The target was the transcription elongation factor GreAB from Bordetella, possibly a single domain of it. Its binding site combined an arginine-bearing helix near the N terminus, neighbouring loops and short helical segments, and the largely nonpolar C-terminal tail.

Target sequence: MSASHTERIFSELDRVRIERLAARFPTPDGLPHAVLEGFDEGDFLMPSDIPSDVVTVNSRLLVRDQDGAEREITICYPSEADAPKGFISVLSPVGGHLLGHRVGATVSWVDASGTPATLHIEALLFQPEASGELAL

Starting design, a 77-residue minibinder: SMTDEEKEEEIEELAEGIKELYELLKDDPEYKKLMEKLIKKAKKDVKNAKSLKQIYFVFEKLYYEFVAQYLMYEREQ

Folding the sequences together gives this model.
Amino acid sequence: MSASHTERIFSELDRVRIERLAARFPTPDGLPHAVLEGFDEGDFLMPSDIPSDVVTVNSRLLVRDQDGAEREITICYPSEADAPKGFISVLSPVGGHLLGHRVGATVSWVDASGTPATLHIEALLFQPEASGELAL
Amino acid sequence: SMTDEEKEEEIEELAEGIKELYELLKDDPEYKKLMEKLIKKAKKDVKNAKSLKQIYFVFEKLYYEFVAQYLMYEREQ
């Protein structure tokens, strides 16, 4: 099943790991992780079938906010999270909303305070699946 | 949240899975080399870990790194 521009695409490997981690490390306020809600909106493919422009875990990407500021971030698993260095947990709201979107997408959501958040995916600088290095 | 006893049990299960995956791929020189590199990194991370939670994450990461190698191996067959 090929994905459309409006559908999210996830690695089956990432899905299995994310679901296990989310079950063991719930959100501080008990609300669902954003990434798990995202899984209902997309397709799951084996790592070798992932298009090279899809944001996956351990991808490094260039994003632009609504003020035009650009930042490099890496979506990562929780143990490697370090927001000041741009390592954003896939279990966080930002990581969870970005995962599965393609380069060129503008991703919008409402944060916990009710404030709109928007990020545009400018480029995918590294994708593990495209490099063949899934373990990284 | 997991208790320390639950973390220890999960670590043992992950270690067994890691061993199984290593045995499946060890006869291929390229995968053996990569798996041994990943194990060396994991041993260093365990040595530097400051909590059982950090040790759990090291084993969890290594296990999924090996699963990823197994998926690559199967694709090549």
């Amino acid at each position: 099943m090929s994905a459309s521009h409006t559908e999210r695409i996830f690695s089956e490997l990432d899905r299995v790991r994310i679901e296990r981690l989310a079950a063991r490390f719930p959100t501080p306020d008990g609300l669902p992780h954003a990434v798990l809600e995202g899984f209902d909106e997309g397709d799951f493919l084996m790592p070798s079938d992932i298009p090279s422009d899809v944001v996956t875990v351990n991808s490094r990407l260039l994003v632009r906010d609504q003020d035009g500021a650009e930042r490099e971030i890496t979506i990562c698993y929780p143990s490697e999270a370090d927001a000041p260095k741009g390592f954003i947990s896939v279990l966080s709201p930002v990581g969870g909303h970005l995962l599965g979107h393609r380069v060129g997408a503008t991703v919008s959501w409402v944060d916990a305070s009710g404030t709109p958040a928007t990020l545009h995916i400018e480029a995918l600088l590294f994708q593990p699946e495209a490099s063949g290095e899934l373990a990284l | 949240s997991m208790t320390d006893e639950e973390k220890e049990e999960e670590i043992e299960e992950l270690a067994e899975g890691i061993k199984e995956l290593y045995e499946l791929l060890k006869d291929d020189p390229e995968y053996k080399k990569l798996m041994e590199k990943l194990i060396k990194k994991a041993k260093k991370d365990v040595k530097n870990a400051k909590s059982l939670k950090q040790i759990y994450f090291v084993f969890e990461k290594l296990y999924y790194e090996f699963v990823a190698q197994y998926l690559m191996y199967e694709r090549e067959q």

Nothing here was measured; all structures and outcomes were predicted by computation. Each variant was made from the running best, initially the starting design, and compared with it. Swaps were carried forward only where stated.

The first variant, E10D, shortened a glutamate in binder helix 1 that formed salt bridges with target R20 and R24. With this swap introduced, the predicted verdict for binding was impairment. The binder could no longer be placed reliably on the target. Aspartate keeps the charge and is only one methylene shorter, so the contacts offered no clear explanation.

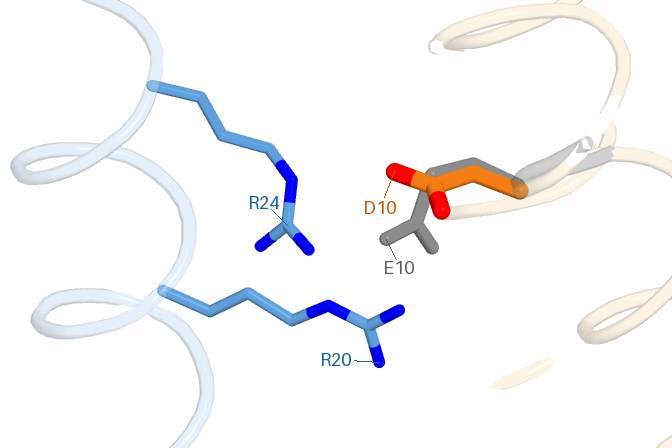
Binder swap E10D beside target R20 and R24, with the old side chain in gray, the new one in orange and target residues in blue. The close-ups each come from a single predicted structure, whose polar contacts are dashed; the discussion ignores those that don't recur across predictions.

E60G removed a side chain in binder helix 3 that lay against target R17 and L21 and formed a salt bridge with R17. The swap made predicted binding weaker, and no dependable model of the complex emerged. Losing both the charge pair and the packing was a plausible cause, perhaps compounded by glycine's tendency to destabilize helices.

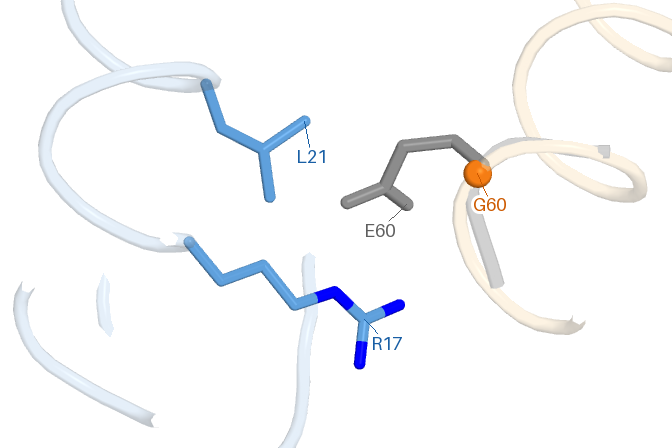
Binder swap E60G with target R17 and L21.

E60M/A68W replaced the same glutamate with methionine and enlarged a helix 3 alanine that rested on target L134. This variant's modelled binding underperformed the running best, and its position on the target was uncertain. Methionine cannot form the salt bridge, and tryptophan may have crowded the target's tail, but the two effects could not be separated.

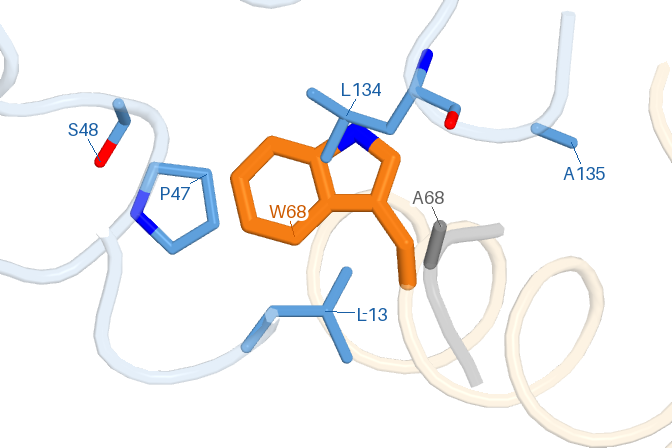
Binder swap A68W among target L13, P47, S48, L134 and A135.

Y56Q/L71Y changed two helix 3 residues: Y56, which contacted target F25, and L71, which sat against target L13, M46 and P47. The variant was expected to bind less strongly, and it settled into no clear binding arrangement. Either the loss of an aromatic partner for F25 or the added bulk at binder position 71 could have been responsible.

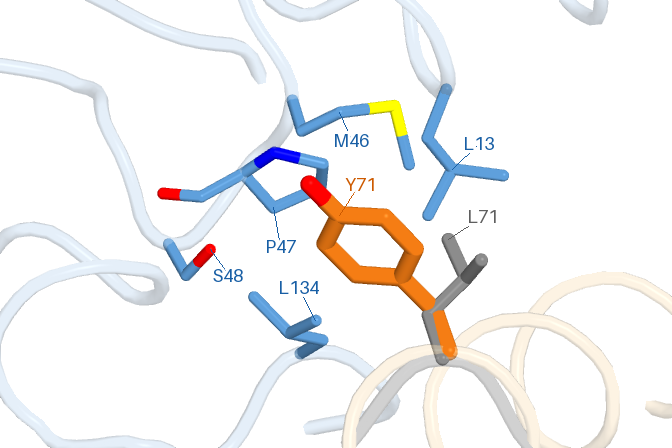
Binder swap L71Y with target L13, M46, P47, S48 and L134.

E65L put leucine in place of a helix 3 glutamate that lay against A135 in the target's tail. Carrying this swap, the binder was predicted to attach less firmly, and its new contacts could not be assigned. Even a nonpolar loop can expose polar backbone groups, so a side chain unable to hydrogen-bond may have been a poor match.

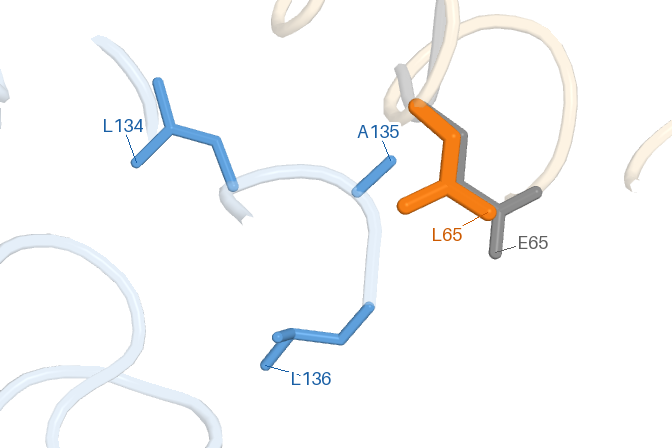
Binder swap E65L beside target L134, A135 and L136.

K61S/Q69M altered the helix 3 lysine that paired with target E80, together with a glutamine on the same helix that only grazed target A135. By prediction, the pair impaired binding and left the docking unresolved. Loss of the salt bridge was a plausible cause, although neither swap was examined alone.

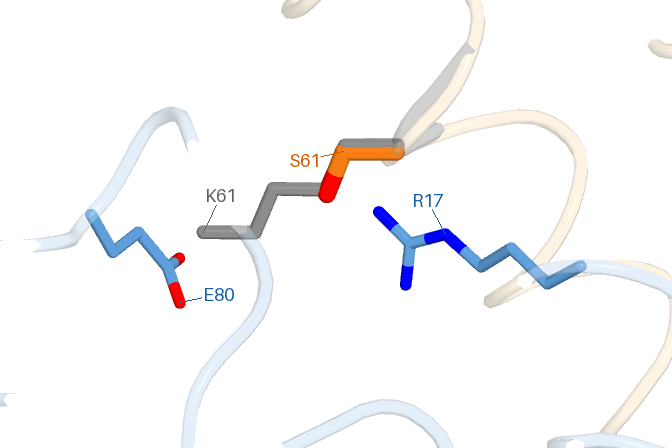
Binder swap K61S with target R17 and E80.

L71Y, now on its own, replaced the binder leucine nestled against target L13, M46 and P47. The computed verdict for binding was impairment, with no trustworthy placement of the binder. This patch probably suited a compact aliphatic side chain better than a large ring with a polar tip. L71Y was thus enough to cause a loss, which left the effect of Y56Q unknown.

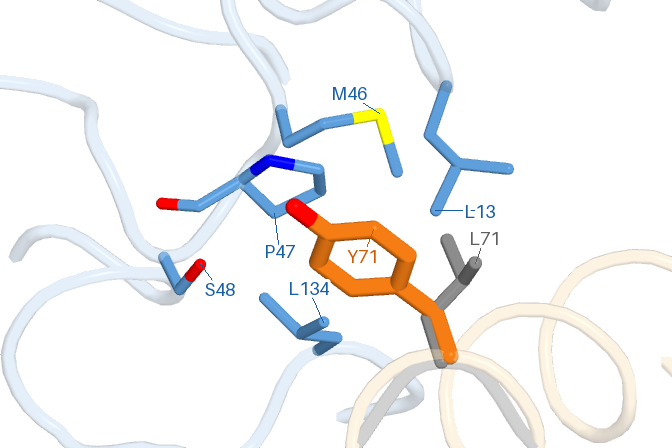
The single binder swap L71Y among target L13, M46, P47, S48 and L134.

K61H exchanged the binder's partner for target E80 for histidine. The swap made modelled binding weaker, and the geometry of the complex was poorly defined. Histidine is shorter than lysine and mostly uncharged at neutral pH, so it probably could not sustain the salt bridge.

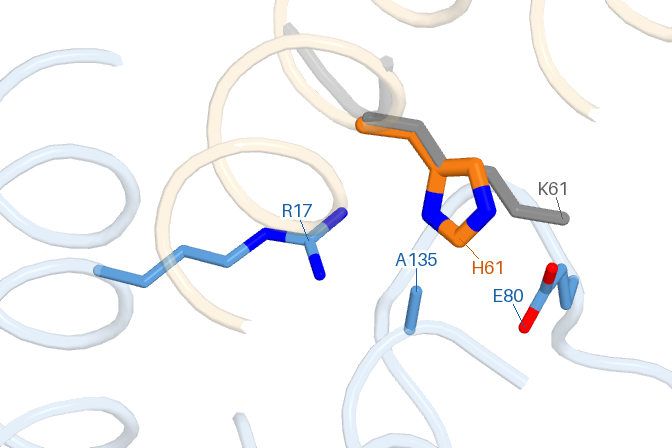
Binder swap K61H with target R17, E80 and A135.

E65Q converted the binder glutamate lying against target A135 into its neutral amide. This variant's predicted binding far outperformed the running best, and the swap was carried forward. Q65 kept the packing and added a hydrogen bond to the backbone of A135, while binder R75 gained a salt bridge with target D49. Unlike charged glutamate or leucine, glutamine can donate a hydrogen bond from its side chain, which may explain why it suited the exposed backbone of the tail.

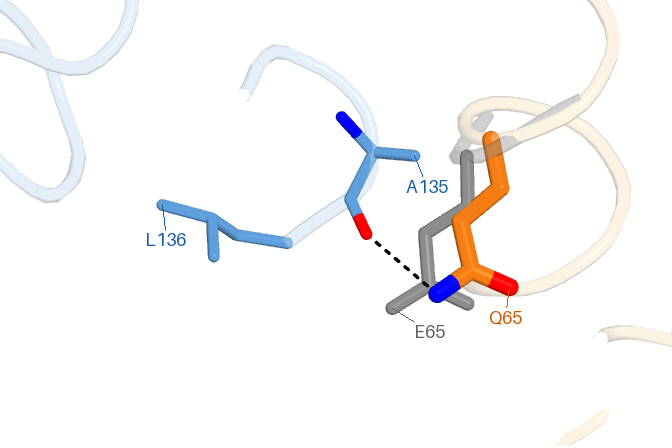
Binder swap E65Q beside target A135 and L136.

L14Y/Q69L changed two peripheral residues: L14 in helix 1, which brushed target R20, and Q69 in helix 3, which scarcely reached target A135. The variant was expected to bind much less strongly, and no reliable complex was obtained. Such light original contacts did not explain so large a loss, and it could not be assigned to either swap.

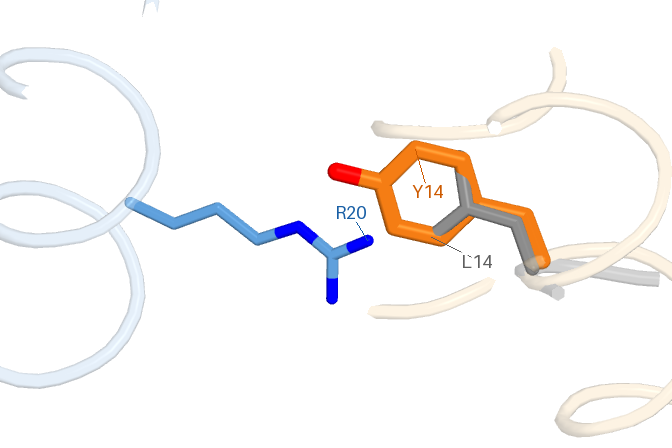
Binder swap L14Y with target R20.

V67L lengthened a helix 3 side chain that rested on target L13. Carrying it, the binder was predicted to attach more firmly, and this variant became the running best. L67 still contacted L13, and binder L38 came to lie against target A135. Leucine reaches farther than valine and is more favorable in a helix, so closer nonpolar packing or a steadier helix may have contributed.

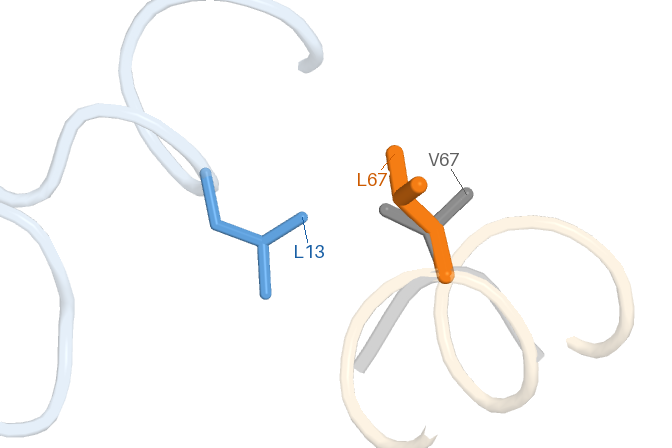
Binder swap V67L with target L13.

Y64Q removed an aromatic ring from helix 3 that, in the running best, lay against target R17. The swap severely impaired computed binding, leaving the binder without a well-defined position. A flat ring offers a broad surface to an arginine side chain, and flexible glutamine probably could not replace it.

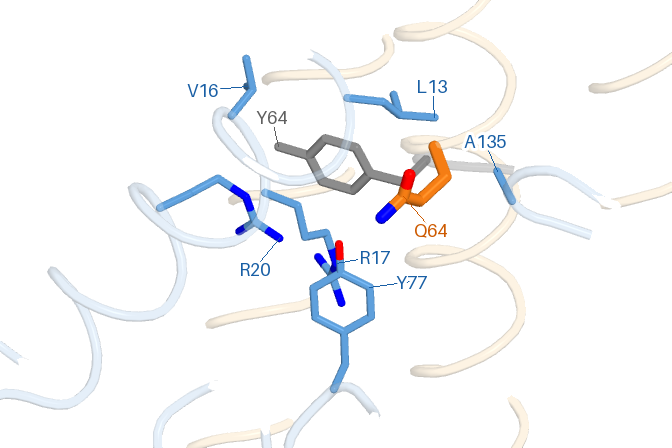
Binder swap Y64Q among target L13, V16, R17, R20, Y77 and A135.

K61D reversed the charge of the binder lysine bridged to target E80. With this swap, the predicted verdict for binding was a large impairment, and no convincing docking was found. An acid facing E80 would be expected to turn attraction into repulsion. Together with the serine and histidine variants, this suggested a need for a long, positively charged side chain here.

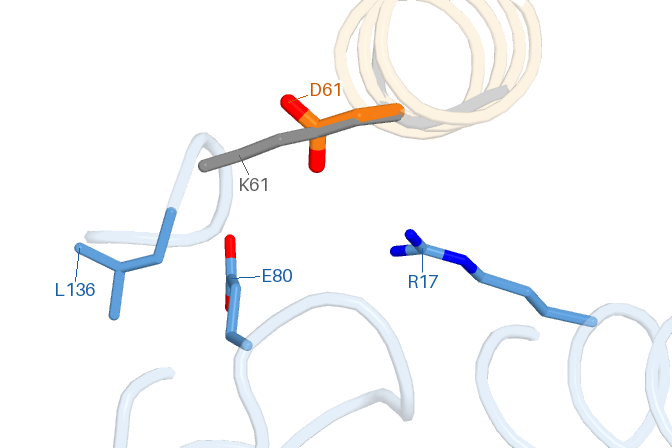
Binder swap K61D with target R17, E80 and L136.

Q69L, this time alone, replaced the helix 3 glutamine that made only glancing contact with target L134 and A135. The swap made predicted binding stronger and was retained. L69 packed against A135, binder Q65 gained contact with target L136, and binder A68 with A135, while binder L38 lost its contact with A135. Leucine probably helped the nonpolar tail settle along helix 3. The earlier loss with L14Y/Q69L may therefore have reflected that pairing or the absence of L67.

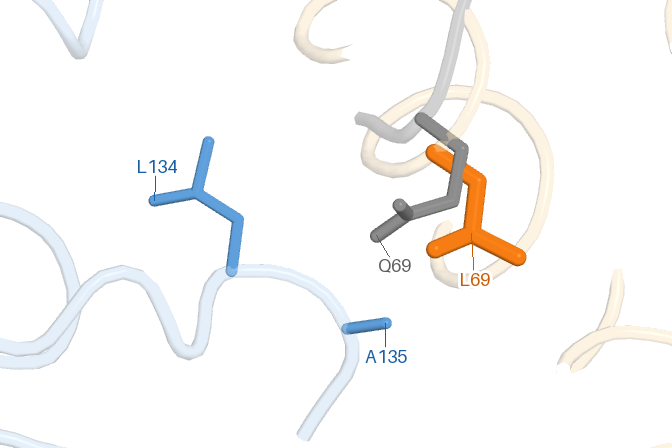
Binder swap Q69L beside target L134 and A135.

Y64Q/L67K replaced both the binder ring that lay on target R17 and the leucine that met target L13. This variant's modelled binding fell far below that of the running best, and its orientation on the target could not be established. Y64Q had already been costly alone. Lysine beside nonpolar L13 and near the target's arginines may have added to the penalty, but its share was unknown.

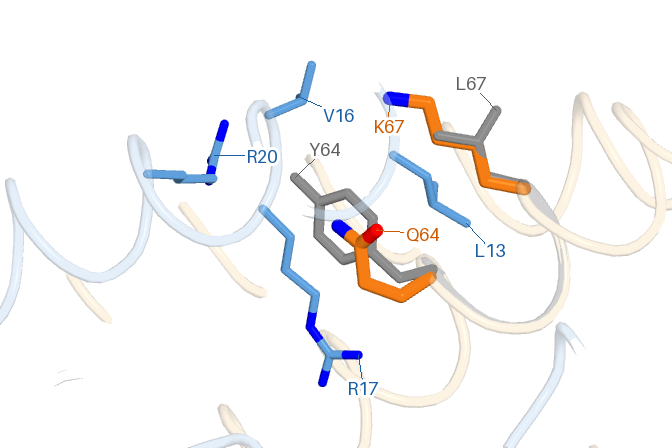
Binder swaps Y64Q/L67K with target L13, V16, R17 and R20.

E10D/L14Y combined two helix 1 swaps, at the glutamate bridged to target R20 and R24 and at a leucine that by then had no consistent target contact. The variant was expected to bind more strongly, and both swaps were kept. D10 maintained both salt bridges, Y14 lay against R20 and hydrogen-bonded to it, and binder M2 gained contact with target F25. The shorter acid may have left room for tyrosine around R20. Each swap had appeared earlier in a losing variant on a different background, so neither could be credited alone.

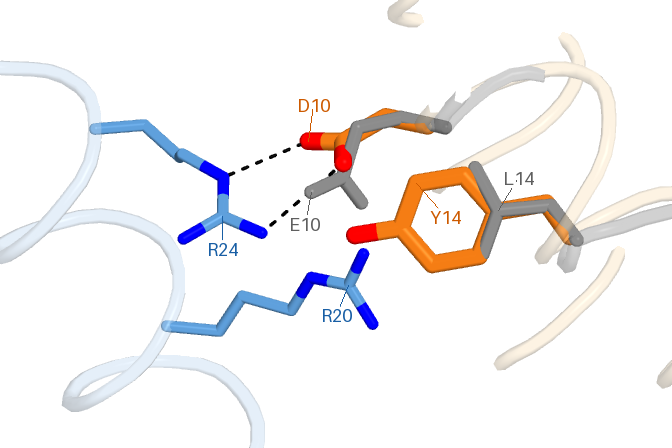
Binder swaps E10D/L14Y with target R20 and R24.

Y64F removed the hydroxyl from the binder tyrosine resting on target R17. Carrying this swap, the binder was predicted to attach with about equal firmness, and the running best stayed unchanged. F64 contacted target V16 as well as R17. Set beside Y64Q, the result suggested that the ring mattered here and the hydroxyl contributed little.

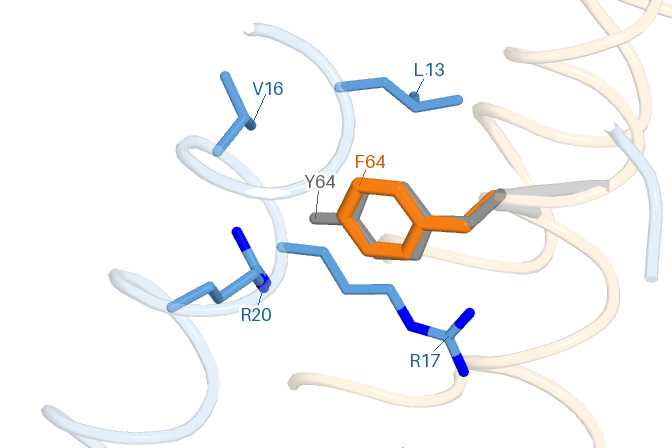
Binder swap Y64F with target L13, V16, R17 and R20.

The best design overall carried E10D/L14Y/E65Q/V67L/Q69L. Its predicted binding was far better than that of the starting design, and its interface was modelled with confidence.

Final sequence: SMTDEEKEEDIEEYAEGIKELYELLKDDPEYKKLMEKLIKKAKKDVKNAKSLKQIYFVFEKLYYQFLALYLMYEREQ

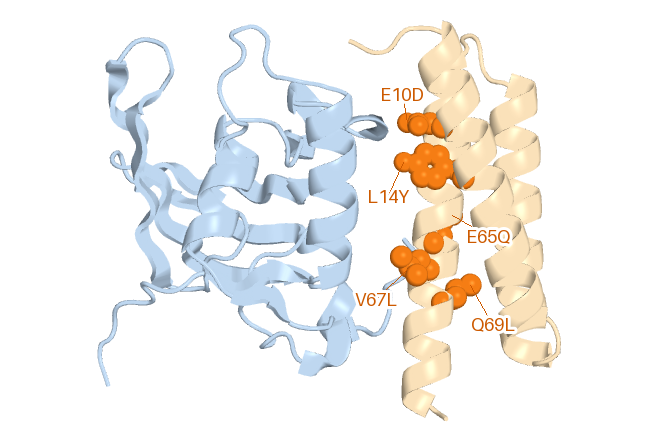
The whole final complex, with the target in pale blue, the binder in pale orange and the side chains that differ from the start as orange spheres.

Taken together, the predictions favored a binder whose helix 3 carried most of the interface. Against the target's tail, they favored a neutral amide at binder position 65 to hydrogen-bond to the A135 backbone and leucine at 69, with binder A68 and M72 covering target L134. Around target L13, M46 and P47, they favored leucines at binder positions 67 and 71. Target R17 was best served by an acid at 60 and an aromatic ring at 64, either tyrosine or phenylalanine, and target E80 by lysine at 61. Binder Y56 and F57 supplied aromatic packing for target F25, although neither was varied alone. On helix 1, the favored arrangement surrounded target R20 with binder D10, E13 and Y14, with D10 also reaching target R24; the gain from D10 and Y14 was seen only when they came together.

The predictions argued against removing the charge at binder position 60, removing or reversing it at 61, giving up the ring at 64, and placing leucine at 65 or tyrosine at 71. Glutamine at 56, lysine at 67 and tryptophan at 68 appeared only in losing pairs, and so were disfavored with less certainty.